Q: What is the target?

A: IMP dehydrogenase from Legionella, possibly just one domain of it. The site is a mostly helical surface with adjoining loops, mixing charged and nonpolar side chains.

Q: The target sequence is: MEIKEAMTENPTYCHPDSTLRELAKVMKSLDTGVIPIGDGEKLHGIVTDRDITLSLAEEAHPDQTKARDIMHKGVYYCYEEDTIEKAAQDMSKLQVRRLIVLDNEKNKKMVGILSIGDIARATHDKQTCGKVINQVSEERQSAH

The starting 80-residue minibinder is: MSEEEREYRRKRRKIILEMIEILIEFLANGGKSEEDYREFYRKLKELDEKYQDELRDLIEKYGDNPELLARELIFYFVLN

The predicted pose of the binder on its target:
């Protein structure tokens, strides 16, 4: 199964100068808890609904706090024609729960976002999802 | 994971996003009027009814202090 068949298709991103209010409005409109942050030439990071909530707990003003101030810097990519199995392996290796989906290596146009949840829904195969979760959990524990 | 747990997790994102909107509108107003407080409680009650009283205990415990209730809602959703 290719990533484009499982991904959340909606290549909306917000500018680094977007306010918390604007980010929250976009998240609600798109029914998403994550927004990539970029300036049209490249992506700089992501903001999640948890990031917004934590900022409000720290008394950030929703009209004066910007995406660049709270975003997680750095993004990880995959390509829409790659397999979801490769994406799951990449998520495990990189210790991330999401990948930004690009159309191809030449254009590098964002076309969607792929999450562990998207992979789980698309496969119906608990074994594939279970392997990714177990590998991430084992590395976090650092037992040996 | 049970089917009930999966349904709860799907609903939780929608609750968080609606709560964030309610909190932003309430917290962004510098000088709050009585109508601002009334609107905050009205929206919060609608959210609680929509999500089967998940917020009832918080509303009952902190309902006399809307500024504190807003802060406790933030912590509730950050931790859960």
């Amino acid at each position: 199964m290719e990533i484009k068949e499982a991904m959340t298709e909606n290549p909306t991103y917000c500018h680094p100068d977007s306010t918390l209010r604007e980010l929250a409005k976009v998240m609600k409109s798109l029914d998403t808890g994550v927004i990539p942050i970029g300036d049209g030439e490249k992506l700089h990071g992501i903001v999640t609904d948890r990031d917004i909530t934590l900022s409000l707990a720290e008394e950030a003003h929703p009209d004066q706090t910007k995406a660049r101030d709270i975003m997680h810097k750095g993004v990880y990519y995959c390509y829409e024609e790659d397999t979801i199995e490769k994406a799951a392996q990449d998520m495990s290796k990189l210790q991330v729960r999401r990948l930004i989906v690009l159309d191809n290596e030449k254009n590098k146009k964002m076309v969607g976002i792929l999450s562990i949840g998207d992979i789980a829904r698309a496969t119906h195969d608990k074994q594939t999802c279970g392997k990714v979760i177990n590998q991430v959990s084992e590395e976090r524990q650092s037992a040996h | 994971m049970s089917e009930e747990e999966r349904e709860y997790r799907r609903k939780r994102r929608k609750i968080i996003l609606e709560m964030i909107e309610i909190l932003i509108e309430f917290l962004a107003n510098g000088g709050k009027s009585e109508e601002d407080y009334r609107e905050f409680y009205r929206k919060l009650k609608e959210l609680d009814e929509k999500y089967q009283d998940e917020l009832r205990d918080l509303i009952e415990k902190y309902g006399d202090n809307p500024e504190l209730l807003a802060r406790e809602l933030i912590f509730y959703f950050v931790l859960n």

How are its variants judged?

A: Structures and binding changes are computed rather than measured, reflecting how a prediction model rates each interface. Each candidate is compared with the parent sequence, the best so far.

Q: In the binder's first helix, L17 touches target M27 and D31, and I20 touches target D49. Do L to N at position 17 and I to H at position 20 improve or worsen binding?

A: They greatly worsen predicted binding. The model cannot place this candidate reliably, perhaps because both nonpolar contacts turn polar.

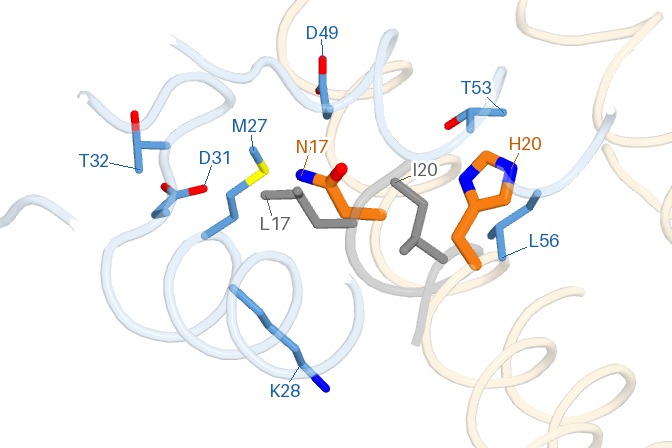
L to N at 17 and I to H at 20, overlaid on the parent's pose near target M27, D31 and D49, with old side chains gray, new ones orange and target residues blue. Each close-up shows one of several predicted models, with close polar atoms joined by dashes; only those that persist from model to model count as bonds in the text.

Q: Binder R6 has no steady contact, while K14 meets target D31. What's the verdict on R to L at position 6 with K to R at position 14?

A: Favourable: predicted binding improves, and this becomes the parent sequence. L6 makes no steady contact, but R14 adds a salt bridge to target D31, a plausible though unisolated cause.

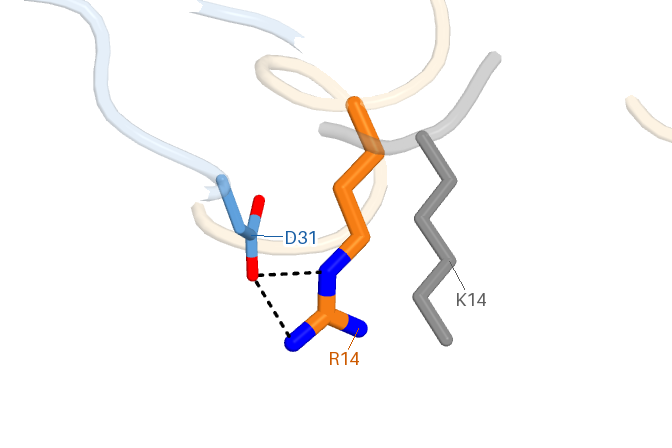
K to R at 14, beside target D31.

Q: Binder E5 is off the interface, and R14 holds that bridge. With E to R at position 5 and R to V at position 14, would binding strengthen?

A: No, it is predicted to weaken. R5 stays clear, and V14 only grazes target D31. Losing the charge pair probably matters.

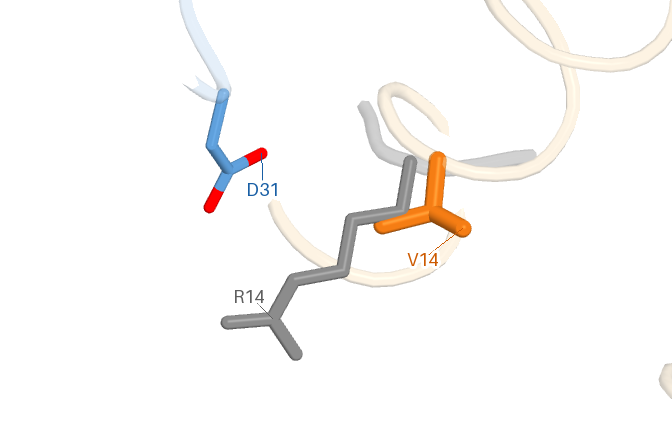
R to V at 14, beside target D31.

Q: Binder I20 rests against target D49. Is the binder improved by I to A at position 20?

A: It appears not; predicted binding falls sharply, with no dependable placement. Alanine is probably too small to fill isoleucine's space.

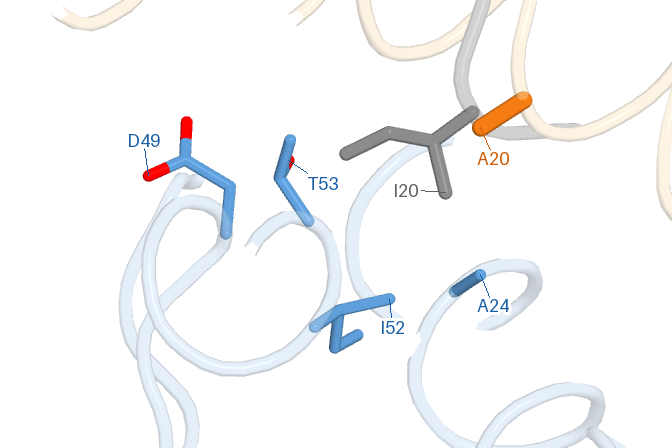
I to A at 20, overlaid on the parent's pose near target D49, I52 and T53.

Q: Binder L6 lacks a steady contact. Does L to M at position 6 improve binding?

A: No, it's predicted to be roughly neutral. M6 reaches target R121, but that contact apparently adds little, and leucine stays.

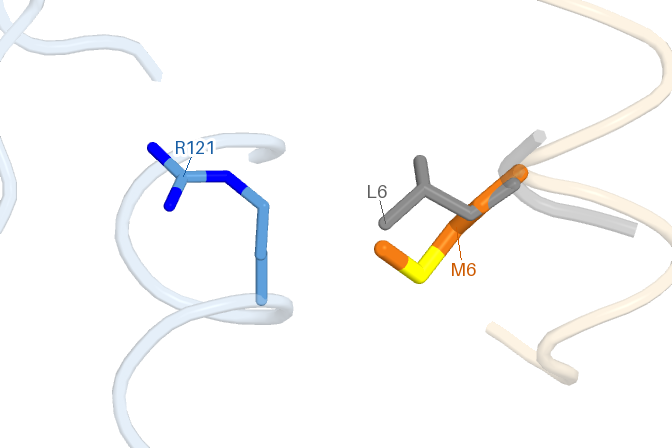
L to M at 6, beside target R121.

Q: The binder's terminal M1 brushes target I133. Should I prioritize M to T at position 1?

A: No particular reason; predicted binding is about the same. T1 loses that faint contact, which seems dispensable.

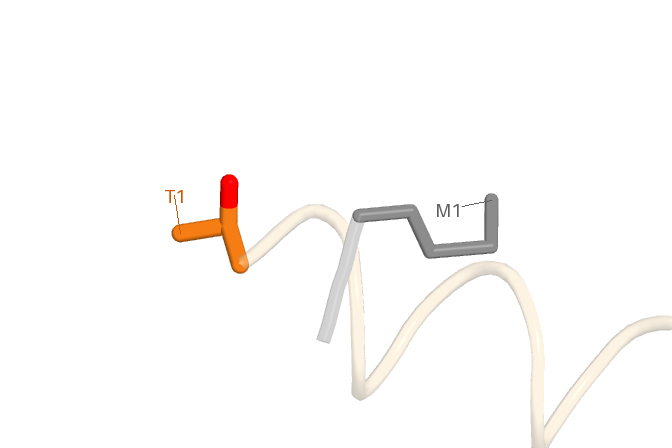
M to T at 1, with no target residue close enough to draw.

Q: Binder L17 lies against target M27. Can you tell me whether L to R at position 17 helps or hurts?

A: It hurts badly in the prediction, leaving the placement uncertain. Together with the asparagine candidate, this suggests the spot needs a nonpolar side chain, despite the target's acidic residues nearby.

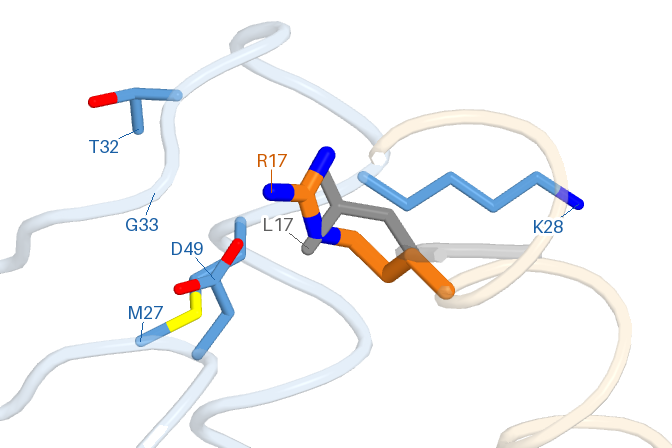
L to R at 17, overlaid on the parent's pose near target M27, T32 and D49.

Q: Binder I16 skims target D49. What's the verdict on I to K at position 16?

A: Favourable, with stronger predicted binding, so it joins the parent sequence. K16 also only skims target D49, so contacts don't explain the gain, though opposite charges may attract.

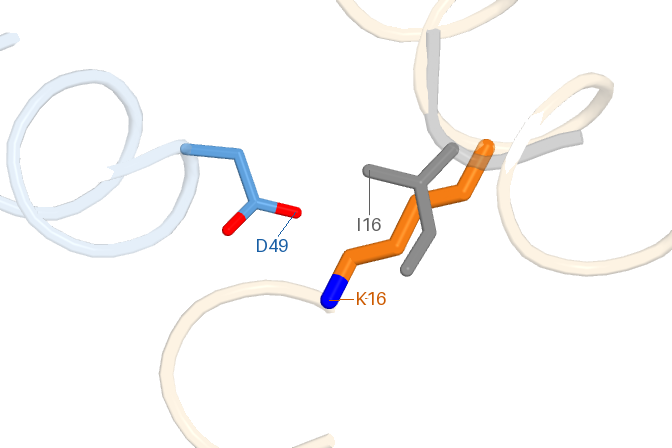
I to K at 16, beside target D49.

Q: Neither binder L27, in the first helix, nor R56, in the third, steadily touches the target. Would L to V at position 27 with R to K at position 56 strengthen binding?

A: No, the model expects it to weaken. V27 lightly brushes target L56, A60 and P62, and K56 stays clear. The contacts don't explain the decline, though valine generally suits helices less than leucine.

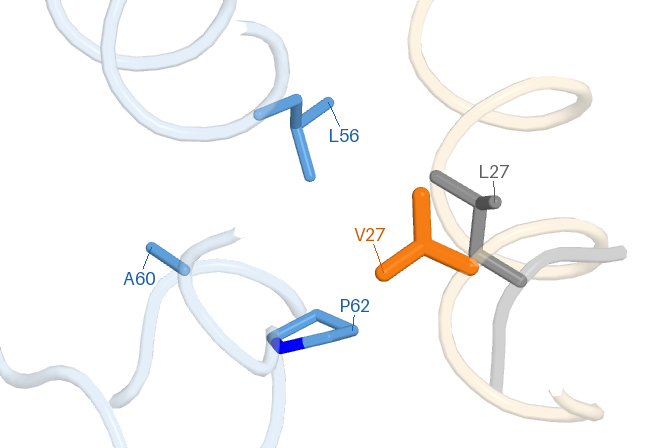
L to V at 27, near target L56, A60 and P62.

Q: Binder E18 grazes target K28, and I24 meets target R21, L56 and P62. Is the binder improved by E to Q at position 18 with I to V at position 24?

A: It appears so in the prediction, and both enter the parent sequence. Q18 settles against target K28, V24 against target L20, R21, A24 and P62, and binder L17 gains target T32 and G33. The smaller valine may let the helix sit closer, but neither mutation is tested alone.

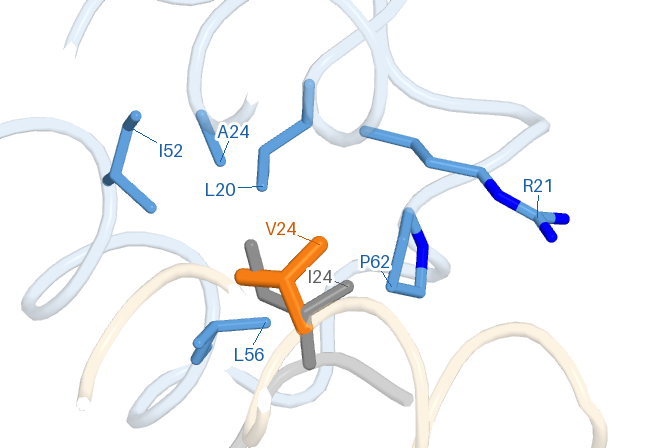
I to V at 24, among target L20, R21, A24 and P62.

Q: In the binder's fourth helix, F75 touches target A57. Does F to Y at position 75 improve binding?

A: No, predicted binding hardly changes. Y75 keeps the contact, so the added hydroxyl seems to offer little.

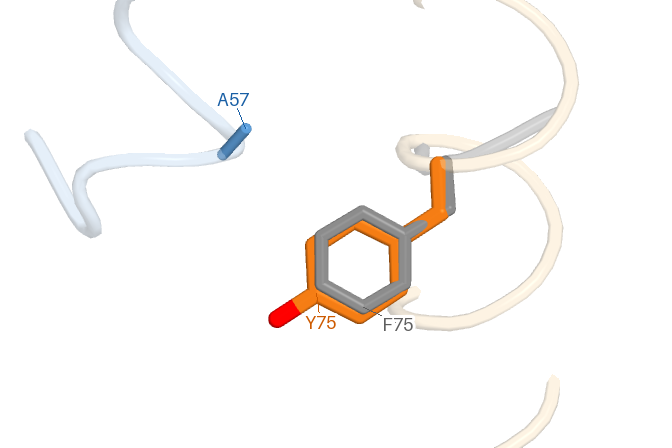
F to Y at 75, beside target A57.

Q: Binder L27 now touches target L56, and F77 touches target T53. Should I prioritize L to Q at position 27 with F to K at position 77?

A: No particular reason; predicted binding holds level. The binder shifts, with Q27 meeting target L56 and P62 and K77 losing contact. These positions seem to tolerate polar residues, at least together.

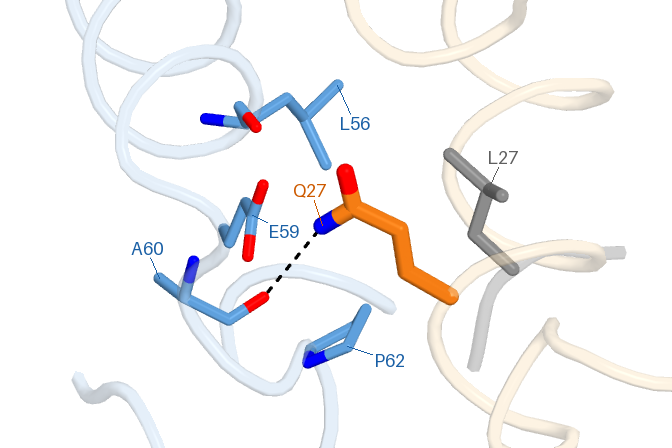
L to Q at 27, near target L56 and P62.

Q: Binder E21 touches target A24 and K25 and forms a salt bridge with target K28, while V78 touches target T53 and L54. Do E to S at position 21 and V to R at position 78 improve or worsen binding?

A: They worsen predicted binding. S21 still touches target K28 but loses the bridge, and R78 brings charge against nonpolar target L54 and A57. Either could be responsible.

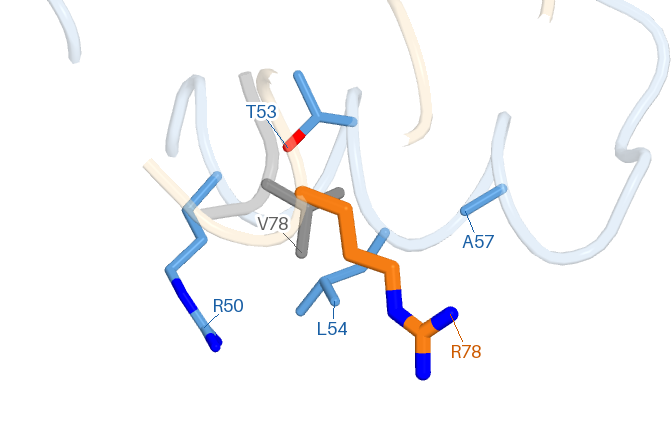
V to R at 78, near target T53, L54 and A57.

Q: Binder A70 has no steady contact, and F75 meets target A57. What's the verdict on A to K at position 70 with F to K at position 75?

A: Unfavourable, with weaker predicted binding. Neither lysine engages the target. Losing the ring may matter, since tyrosine is tolerated, but K70 could also disturb the binder.

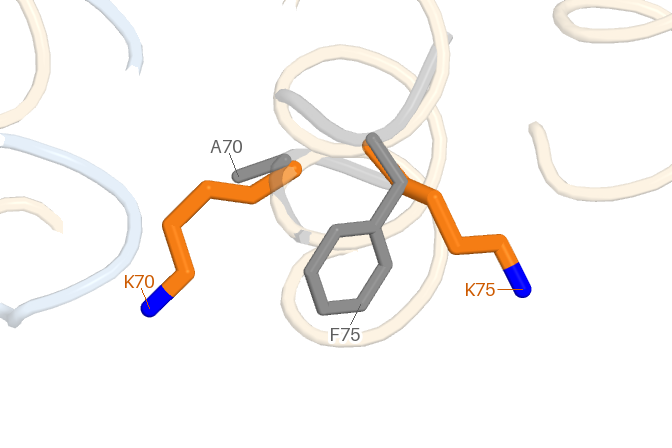
A to K at 70 and F to K at 75, with no target residue close enough to draw.

Q: Binder S2 makes no steady contact, while A28 sits against target R21 and P62. With S to N at position 2 and A to H at position 28, would binding strengthen?

A: No, it is expected to weaken greatly. N2 stays clear, and H28 only grazes target R21 and H61. Histidine is probably too bulky for alanine's place.

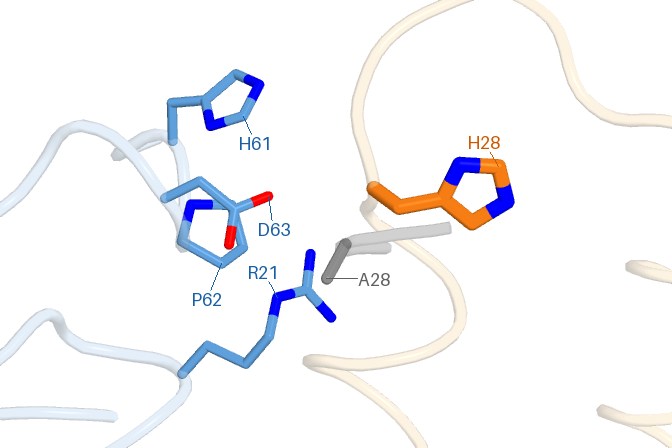
A to H at 28, near target R21, H61 and P62.

Q: Binder R10 lies near the like-charged target R121, and V24 nestles among target L20, R21, A24 and P62. Is the binder improved by R to Q at position 10 with V to Y at position 24?

A: It appears not; predicted binding is far worse. The binder docks differently, with Q10 out of contact and Y24 against target R50, T53 and L54. The ring probably cannot fit valine's pocket.

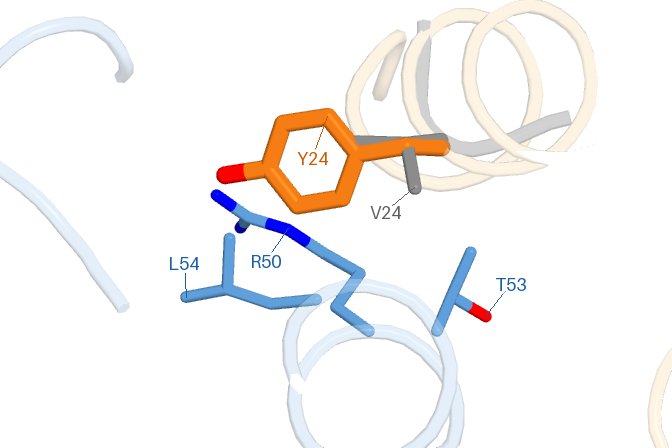
V to Y at 24, near target R50, T53 and L54.

Q: Binder R71, in the fourth helix, brushes target E59. Does R to Y at position 71 improve binding?

A: No, it makes predicted binding much worse. Y71 skims target L56 and E59, and several first-helix contacts rearrange. Lost charge attraction may contribute, but such faint contacts hardly explain the size of the drop.

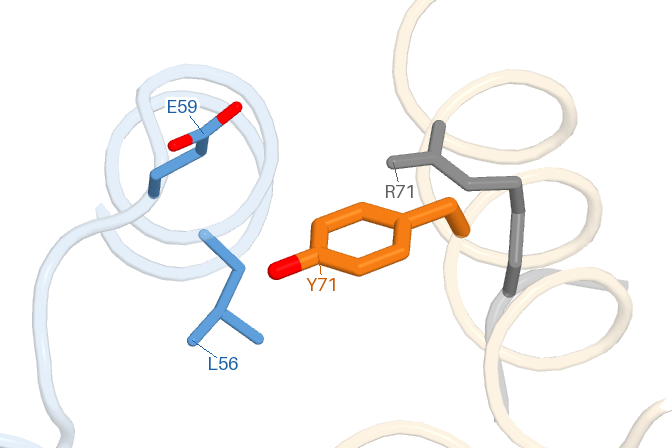
R to Y at 71, near target L56 and E59.

Q: Which design is best overall?

A: The one carrying L6, R14, K16, Q18 and V24. It has a confidently modelled interface and far better predicted binding than the start.

Its sequence is: MSEEELEYRRKRRRIKLQMIEILVEFLANGGKSEEDYREFYRKLKELDEKYQDELRDLIEKYGDNPELLARELIFYFVLN

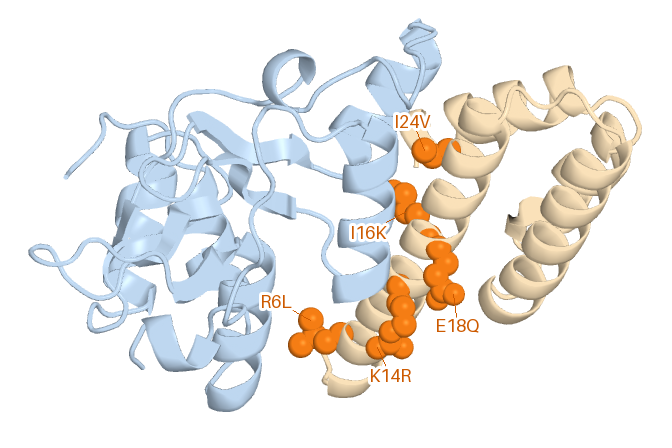
The final complex, with the target pale blue, the binder pale orange and the changed side chains as orange spheres.

Q: What does this target want from a binder?

A: The predictions favor a nonpolar stripe along the binder's first helix: leucine at 17 against target M27, isoleucine at 20 against target T53, a compact valine at 24 and a small alanine at 28 near target P62. In the fourth helix, binder I74, an aromatic ring at 75 and V78 cover the target patch from T53 to A57.

Around these, they favor complementary charges: binder R13 and R14 by target D31, binder K16 bridging to target D49, binder E21 and E25 facing target K28, R21 and K25, and arginine kept at binder position 71.

In the binder, they argue against polar residues at 17, shrinking 20 and, less certainly because those mutations come paired, rings at 24 or 28 and positive charge at 75 or 78.